# Nanobody mutations against a Halobaculum protein

The target is a tetratricopeptide repeat-containing protein from Halobaculum.

Target sequence: MPDDEDDATDPTGLPAPAAPDDHPADVESALTHLVKSARDAVREGRPDEAVAAVDTARTVARNKLPDGAWAERIVHGCDRVADLAADDPPVAIEYLDAMRRRLP

Starting nanobody, numbered sequentially along the chain: EVQLVESGGGLVQPGRSLTLSCAASGFPSPPSWMGWYRQAPGKQRELVAAISGENTVYADSVKGRFTISRDNAKNSIYLQMNSLRPEDTALYYCAALPSVPFPGFYWGQGTQVTVSS

A model of the two together, with the target as the first chain:
Amino acid sequence: MPDDEDDATDPTGLPAPAAPDDHPADVESALTHLVKSARDAVREGRPDEAVAAVDTARTVARNKLPDGAWAERIVHGCDRVADLAADDPPVAIEYLDAMRRRLP
Amino acid sequence: EVQLVESGGGLVQPGRSLTLSCAASGFPSPPSWMGWYRQAPGKQRELVAAISGENTVYADSVKGRFTISRDNAKNSIYLQMNSLRPEDTALYYCAALPSVPFPGFYWGQGTQVTVSS
């Protein structure tokens, strides 16, 4: 069955602050989609898919987000989810929800 | 039916090059994000490279050697792998993330790359 996704994608259209090379809106959209997909995979008992999604999100964050506390929190959350998706799904979901609150 | 079909794997000597291809079909609209993962025996599947729009990302272990590209007309992505090393030996998977609001995270069946003397 296809997974349900939140329909809360917000295309407010607020201009990204000066992003000439990386297109920050595309990066934030990719991270949001990956975190939502990981959350759905954990909820539905597919930890391998969740791990793949957060590994991708971690790599995107490391390569495309500015160095700083926000990027480090996203990377940390991805690492925790990778460790916990199979072993402790409710805690993995808590990390994924915390990451979603930090994304647009 | 959503399909991701990889091709281009094979046996090569260290220092040589390969190009992997992945064709996507059956998606309701072009995927918002596509990428390559690899899995060596006994290891977790790891991201190699990904592309969304004009944005590309690479694993540190392949930066400078591998290049991902996308052909929107063919709904395909490619991985140019140069300066191959034995540690690049793995089953390489194509992955795709559909455009919002469609759910899922889709995988191909994989294409084997073996780098050996």

All structures and binding outcomes here are computer predictions, not measurements.

## The CDR1 and CDR3 loops

Q: The starting nanobody has no reliable placement on the target, so the contacts of its W33 in CDR1 and L97 in CDR3 are unknown. Would you expect W33T with L97Y to help it engage the target?

A: No, the pair is predicted to hinder engagement. This variant cannot be placed reliably either, so no contacts explain the decline. The starting design remains the current lead.

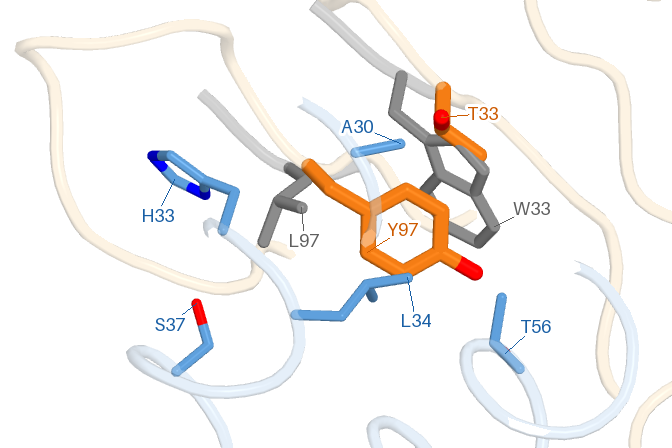
W33T and L97Y near target A30, H33 and L34, with old side chains gray, new ones orange and target residues blue. Only one of the repeated predictions is pictured each time, with dashes for its possible hydrogen bonds; some don't hold up in repeat predictions, and the text doesn't count them.

Q: F102R swaps an aromatic CDR3 residue, whose contacts are also unknown, for a positively charged one. Would it be a step backward?

A: No, it is a predicted step forward, and F102R is carried into the current lead. The binder now has a credible pose, but R102 makes no lasting target contact in it, leaving the gain unexplained.

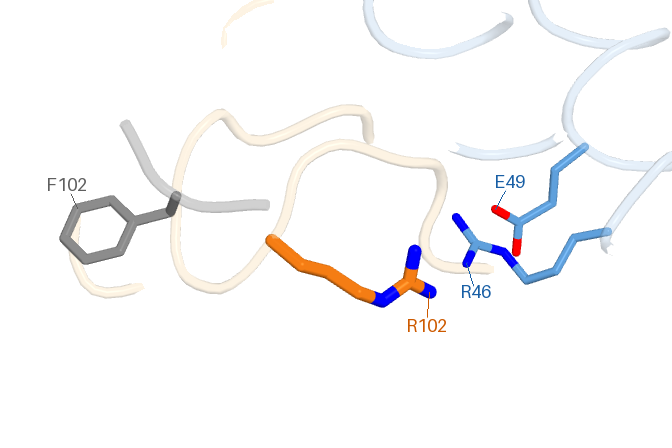
F102R near target R46 and E49, with the old binder laid onto the new pose.

Q: Binder S99 in CDR3 only grazes target H33. How does the S99Y variant fare compared with the current lead?

A: It is predicted to fare about equally, so serine stays. The tyrosine rests against target H33, but this extra packing apparently brings no net benefit.

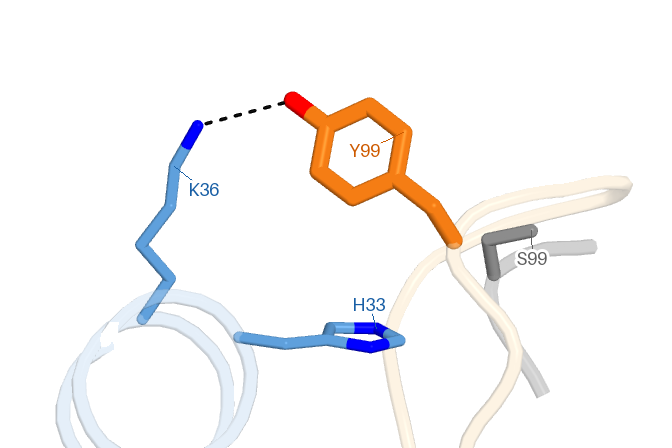
S99Y beside target H33 and K36.

Q: Binder W33 lies against target A30 and V60, while P98 in CDR3 has no consistent partner. Does the variant with W33G and P98S improve binding?

A: No, predicted binding declines sharply, and the pose becomes uncertain. Glycine probably gives up useful nonpolar contact, and losing proline may loosen CDR3, but the two effects cannot be separated.

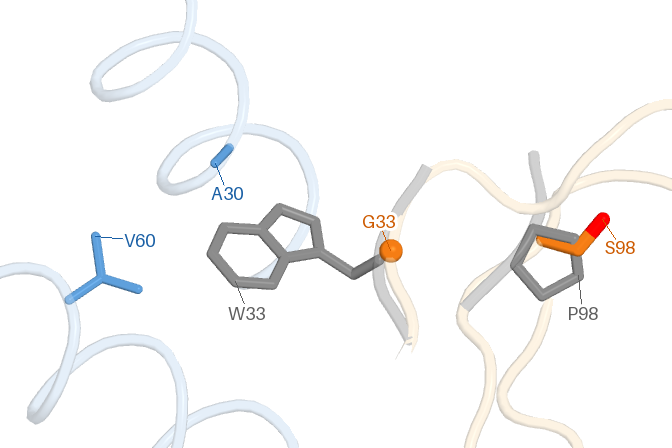
W33G and P98S laid onto the earlier design's pose, with target A30 and V60.

## CDR3 and binder position 58

Q: Binder F105 in CDR3 sits against target A53, on a helix. Is F105L favourable or unfavourable for binding?

A: The prediction is unfavourable, and the variant has no dependable pose. Leucine is still hydrophobic, which suggests that the size or flat shape of the ring matters beside the small target alanine.

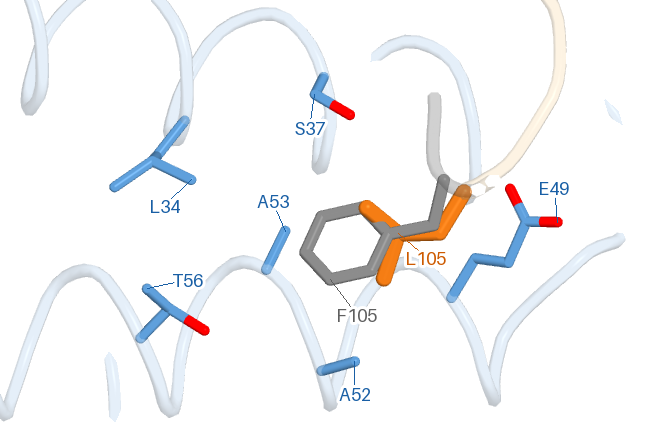
F105L laid onto the earlier design's pose, near target L34, A52 and A53.

Q: Binder Y58 in CDR2 brushes target T59 and N63, binder G104 has a backbone hydrogen bond to target S37, and binder F105 covers target A53. Would you expect Y58L, G104L and F105L together to help?

A: No, they are expected to hinder engagement. No trustworthy placement emerges. F105L is unfavourable alone and may account for the loss, so little can be inferred about the other two mutations.

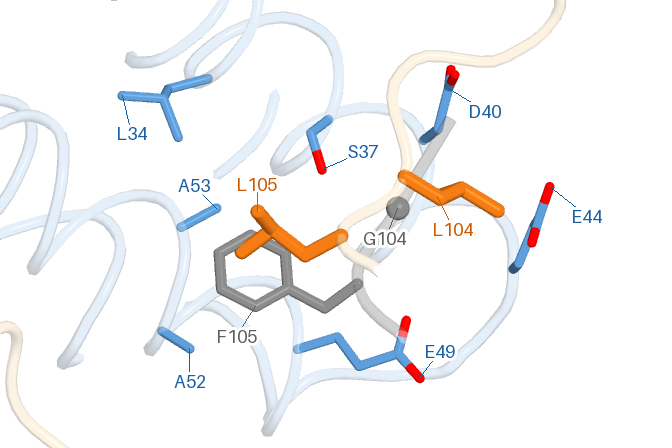
G104L and F105L near target S37, E49 and A53.

Q: Y58H and F105T alter the same light touch on target T59 and N63 and the same packing against target A53. Would they be a step backward?

A: Yes, modelled binding worsens, and the new contacts cannot be assigned with confidence. Small, polar threonine is plausibly a poor substitute for the phenyl ring, although Y58H may contribute.

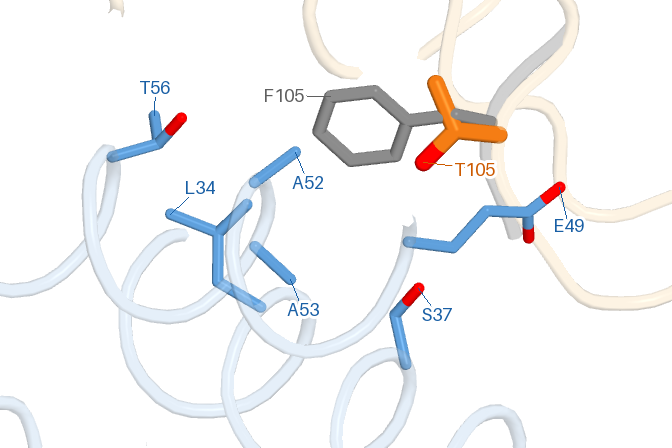
F105T laid onto the earlier design's pose, near target L34, A53 and T56.

Q: Binder S99 skims target H33, and binder G104 has its backbone bond to target S37. How does a variant with S99D and G104R fare?

A: It fares about equally in the prediction and is not kept. Binder D99 hydrogen-bonds to target H33, while binder R104 forms a salt bridge with target E49 and presses against target R46. Repulsion between the two arginines may offset the new attractions.

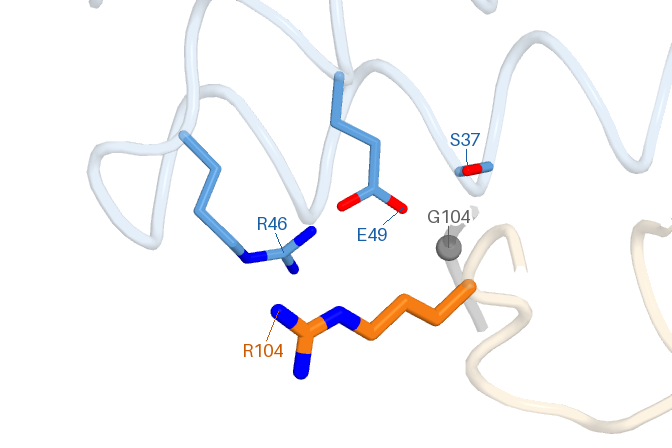
G104R among target S37, R46 and E49.

Q: G104P puts rigid proline in place of the flexible glycine bonded to target S37. Does it improve binding over the current lead?

A: No, computed binding is on a par, and the current lead is unchanged. Proline holds no steady contact with the target, so the glycine's hydrogen bond appears dispensable.

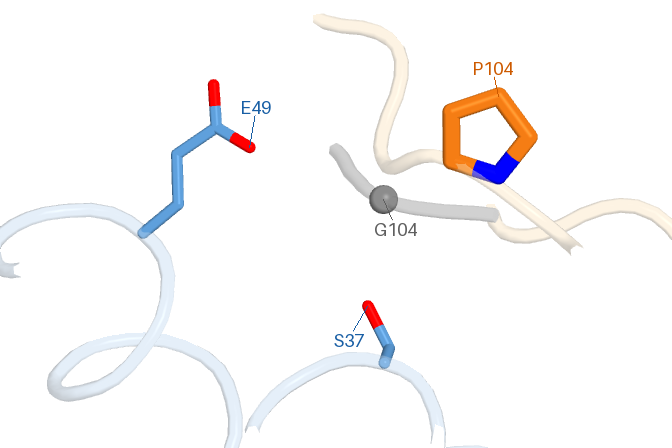
G104P near target S37 and E49.

## The loops facing target D26, A30 and H33

Q: In CDR1, S32 hydrogen-bonds to target H33 and W33 lies against target A30 and V60. In CDR3, G104 bonds to target S37. Is the combination of S32V, W33V and G104R favourable or unfavourable?

A: It is predicted to be strongly favourable, and all three mutations enter the current lead. The pose shifts: binder V32 packs against target H33, binder V33 meets target A30, and binder R104 only brushes target S37 and E49. Elsewhere, binder L97 gains packing and S99 a hydrogen bond with target H33, and binder K63 hydrogen-bonds to target N63.

Compact valines may keep nonpolar contact while letting the loops settle better against the helix. No mutation is tested alone here, so the credit belongs to the set.

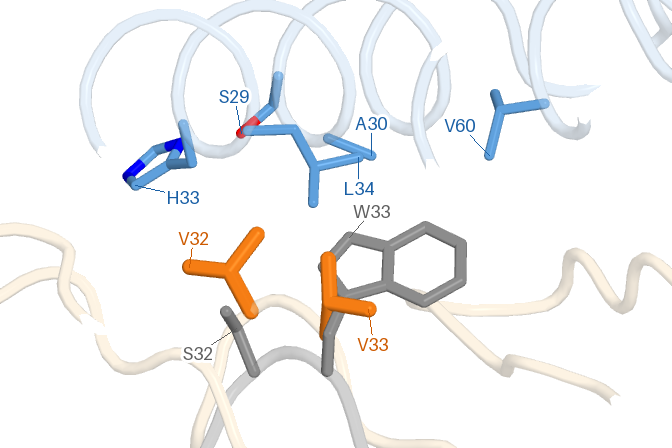
S32V and W33V near target S29, A30, H33 and L34.

Q: In CDR2, S52 makes slight contact with target D26 and A30, and G53 just reaches target D26. Would you expect S52L with G53R to help engagement?

A: Yes, the pair is predicted to help, and both join the current lead. Binder L52 nestles against target D26, V27, A30 and V60, while binder R53 lies along target D26 and makes a backbone hydrogen bond to it. Binder E54 and N55 also gain backbone bonds to that aspartate, and binder V32 reaches target A30, though binder K63 loses its bond to target N63.

Leucine likely fills a largely nonpolar patch that serine cannot, with the loop backbone gripping the aspartate beside it. The share of each mutation is unknown.

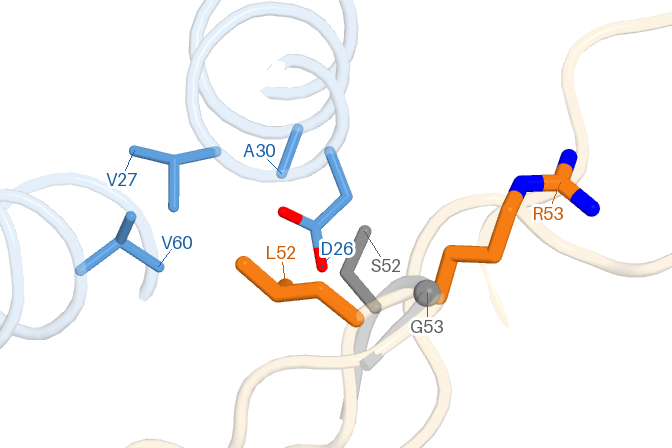
S52L and G53R with target D26, V27, A30 and V60.

Q: Binder V33 now touches target A30 and L34, and binder L52 spans target D26, V27, A30 and V60. Would V33F with L52I be a step backward?

A: Yes, predicted binding worsens greatly. Binder F33 meets target T56 instead, and I52 keeps only target A30. Binder R53 gains a salt bridge with target D26, but binder E54 and N55 lose their backbone bonds to it, and binder V32 leaves target A30. The bulky ring and isoleucine's branch near the backbone may together disturb how both loops sit.

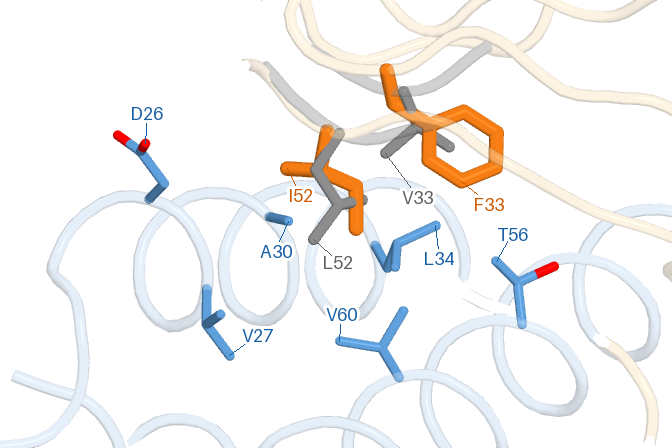
V33F and L52I near target D26, A30, L34 and T56.

Q: Binder R53 packs and bonds with target D26. Binder N55 hydrogen-bonds to target D26 and K64 and touches target V27, while binder S99 bonds to target H33. How does a variant with R53H, N55D and S99I fare?

A: It is predicted to fare about equally and is set aside. Binder H53 and I99 pack against the same partners without the hydrogen bonds, and binder V32 loses target A30. Binder D55 keeps the backbone bond and forms a salt bridge with target K64, but brings its negative charge close to target D26. Gains and losses plausibly cancel.

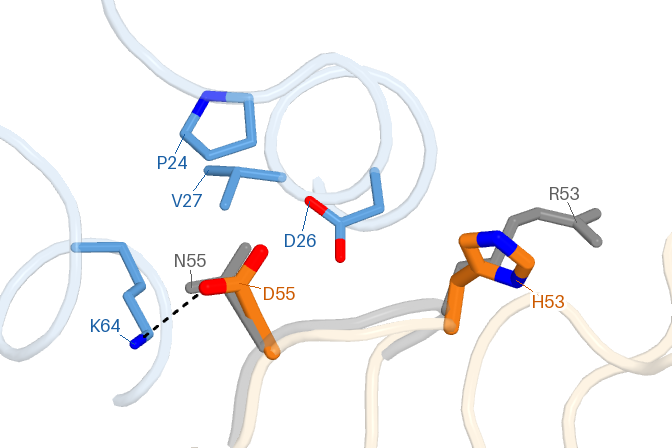
R53H and N55D near target D26, V27 and K64.

## CDR3 and the charged patch

Q: In the current lead, R102 forms salt bridges with target D40 and E44 and sits near the like-charged target R46. Does R102S improve binding?

A: No, predicted binding is on a par, so arginine stays. Serine has no lasting contact, while binder P103 gains a backbone hydrogen bond to target S37. That bond and relief from repulsion may compensate, or the salt bridges may simply be worth little.

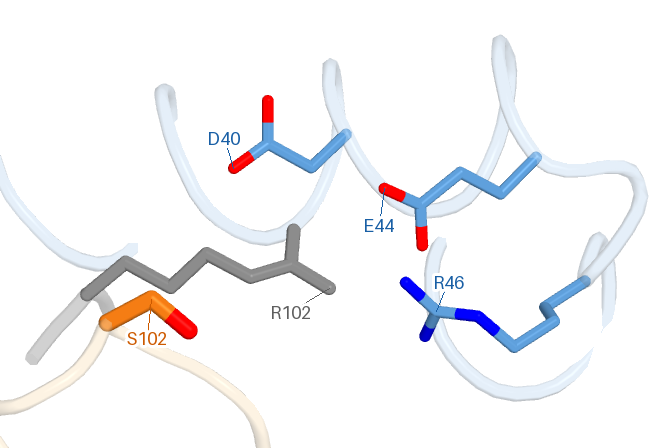
R102S near target D40, E44 and R46.

Q: Binder E54 has a backbone bond to target D26, binder P103 rests on target H33, K36 and S37, and binder R104 lies near target R46. Are E54R, P103W and R104D together favourable or unfavourable?

A: They are unfavourable in the prediction. Binder R54 retains the backbone bond, and W103 keeps proline's partners while adding packing with target D40 and a backbone bond to target S37. Binder L97 also reaches that serine. Binder D104 forms a salt bridge with target R46 but approaches the negative target E44.

The contacts do not readily explain the decline. Charge repulsion or the loss of proline's rigidity might outweigh the additions.

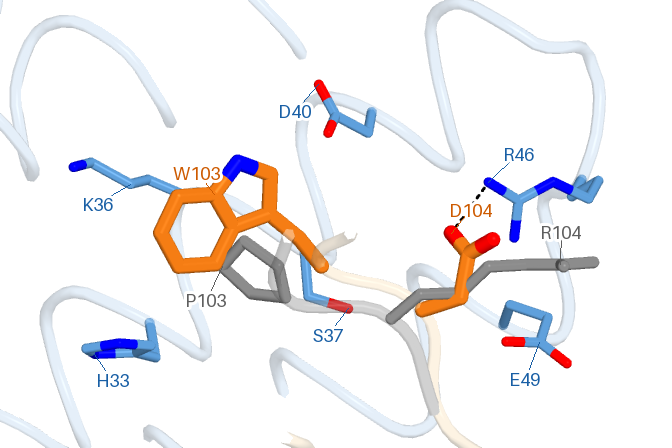
P103W and R104D near target H33, K36, S37, D40 and R46.

## Packing along the target helices

Q: Binder L97 contacts target H33 and L34, binder R102 pairs with target D40 and E44, and binder F105 lies on target L34 and A53. Would you expect L97T, R102T and F105I to help?

A: No, they are expected to hinder engagement. Binder T97 keeps only target H33, and T102 hardly reaches target D40. Binder I105 packs against target E49 and A53, with a backbone bond to the former, and binder L52 loses target V60. Since R102S is tolerated, the likelier cost is that both 97 and 105 let go of the hydrophobic target L34.

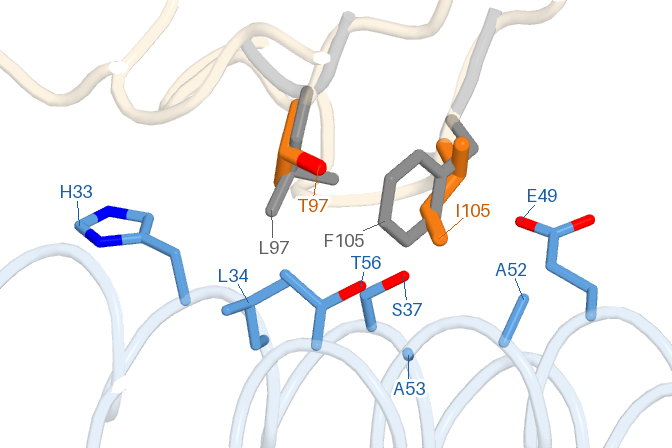
L97T and F105I near target H33, L34, E49 and A53.

Q: Binder V32 rests on target S29, A30 and H33, binder L52 covers target D26, V27, A30 and V60, and A59 in CDR2 grazes target T59. Would V32R, L52I and A59S be a step backward?

A: Yes, computed binding worsens. Binder R32 packs and hydrogen-bonds with target S29 and H33, I52 retains only target A30 and V60, and S59 still grazes target T59. Binder R53 gains a salt bridge with target D26, but binder E54 loses its bond there, and binder V33 parts from target A30 and L34.

The new polar contacts seem not to repay the lost packing. Both variants containing L52I do worse, which casts suspicion on it without isolating it.

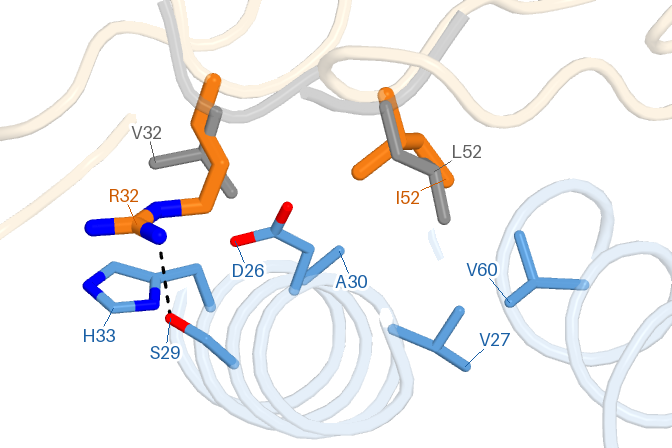
V32R and L52I near target S29, A30, H33 and V60.

## What the target wants from a binder

The best design overall carries S32V, W33V, S52L, G53R, F102R and G104R. It has a confidently modelled interface and is predicted to bind far better than the start.

Final sequence: EVQLVESGGGLVQPGRSLTLSCAASGFPSPPVVMGWYRQAPGKQRELVAAILRENTVYADSVKGRFTISRDNAKNSIYLQMNSLRPEDTALYYCAALPSVPRPRFYWGQGTQVTVSS

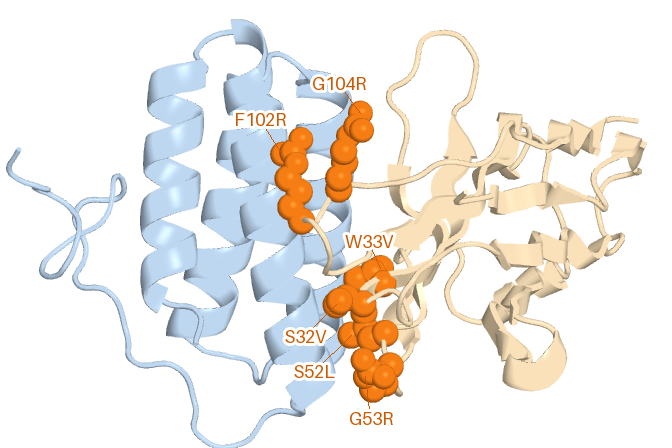
The whole final complex, with the target pale blue, the binder pale orange and side chains that differ from the start as orange spheres.

The predictions favour well-fitted nonpolar side chains against the target helices. In CDR1, that means compact valines at 32 and 33, facing target A30, H33 and L34. In CDR2, it means leucine at 52 over target V27, A30 and V60, with backbone hydrogen bonds from positions 53 to 55 to target D26. In CDR3, they favour an aromatic ring at 105 against target L34 and A53, and probably leucine at 97 against target H33 and L34. Of these preferences, only that for F105 is tested by a single mutation.

Binder Y37, L47, T56, V57, Y58 and W107 extend the interface along the target stretch from A52 to K64, though their individual worth is untested. Binder positions 99 and 104 tolerate varied side chains, and 102 accepts arginine or serine, with arginine preferred to the original phenylalanine.

The predictions argue against replacing F105 with smaller side chains and, on the evidence of combined mutations, against glycine, threonine or phenylalanine at 33 and isoleucine at 52. They also show no reward for adding a salt bridge beside a like charge or at the expense of nonpolar packing.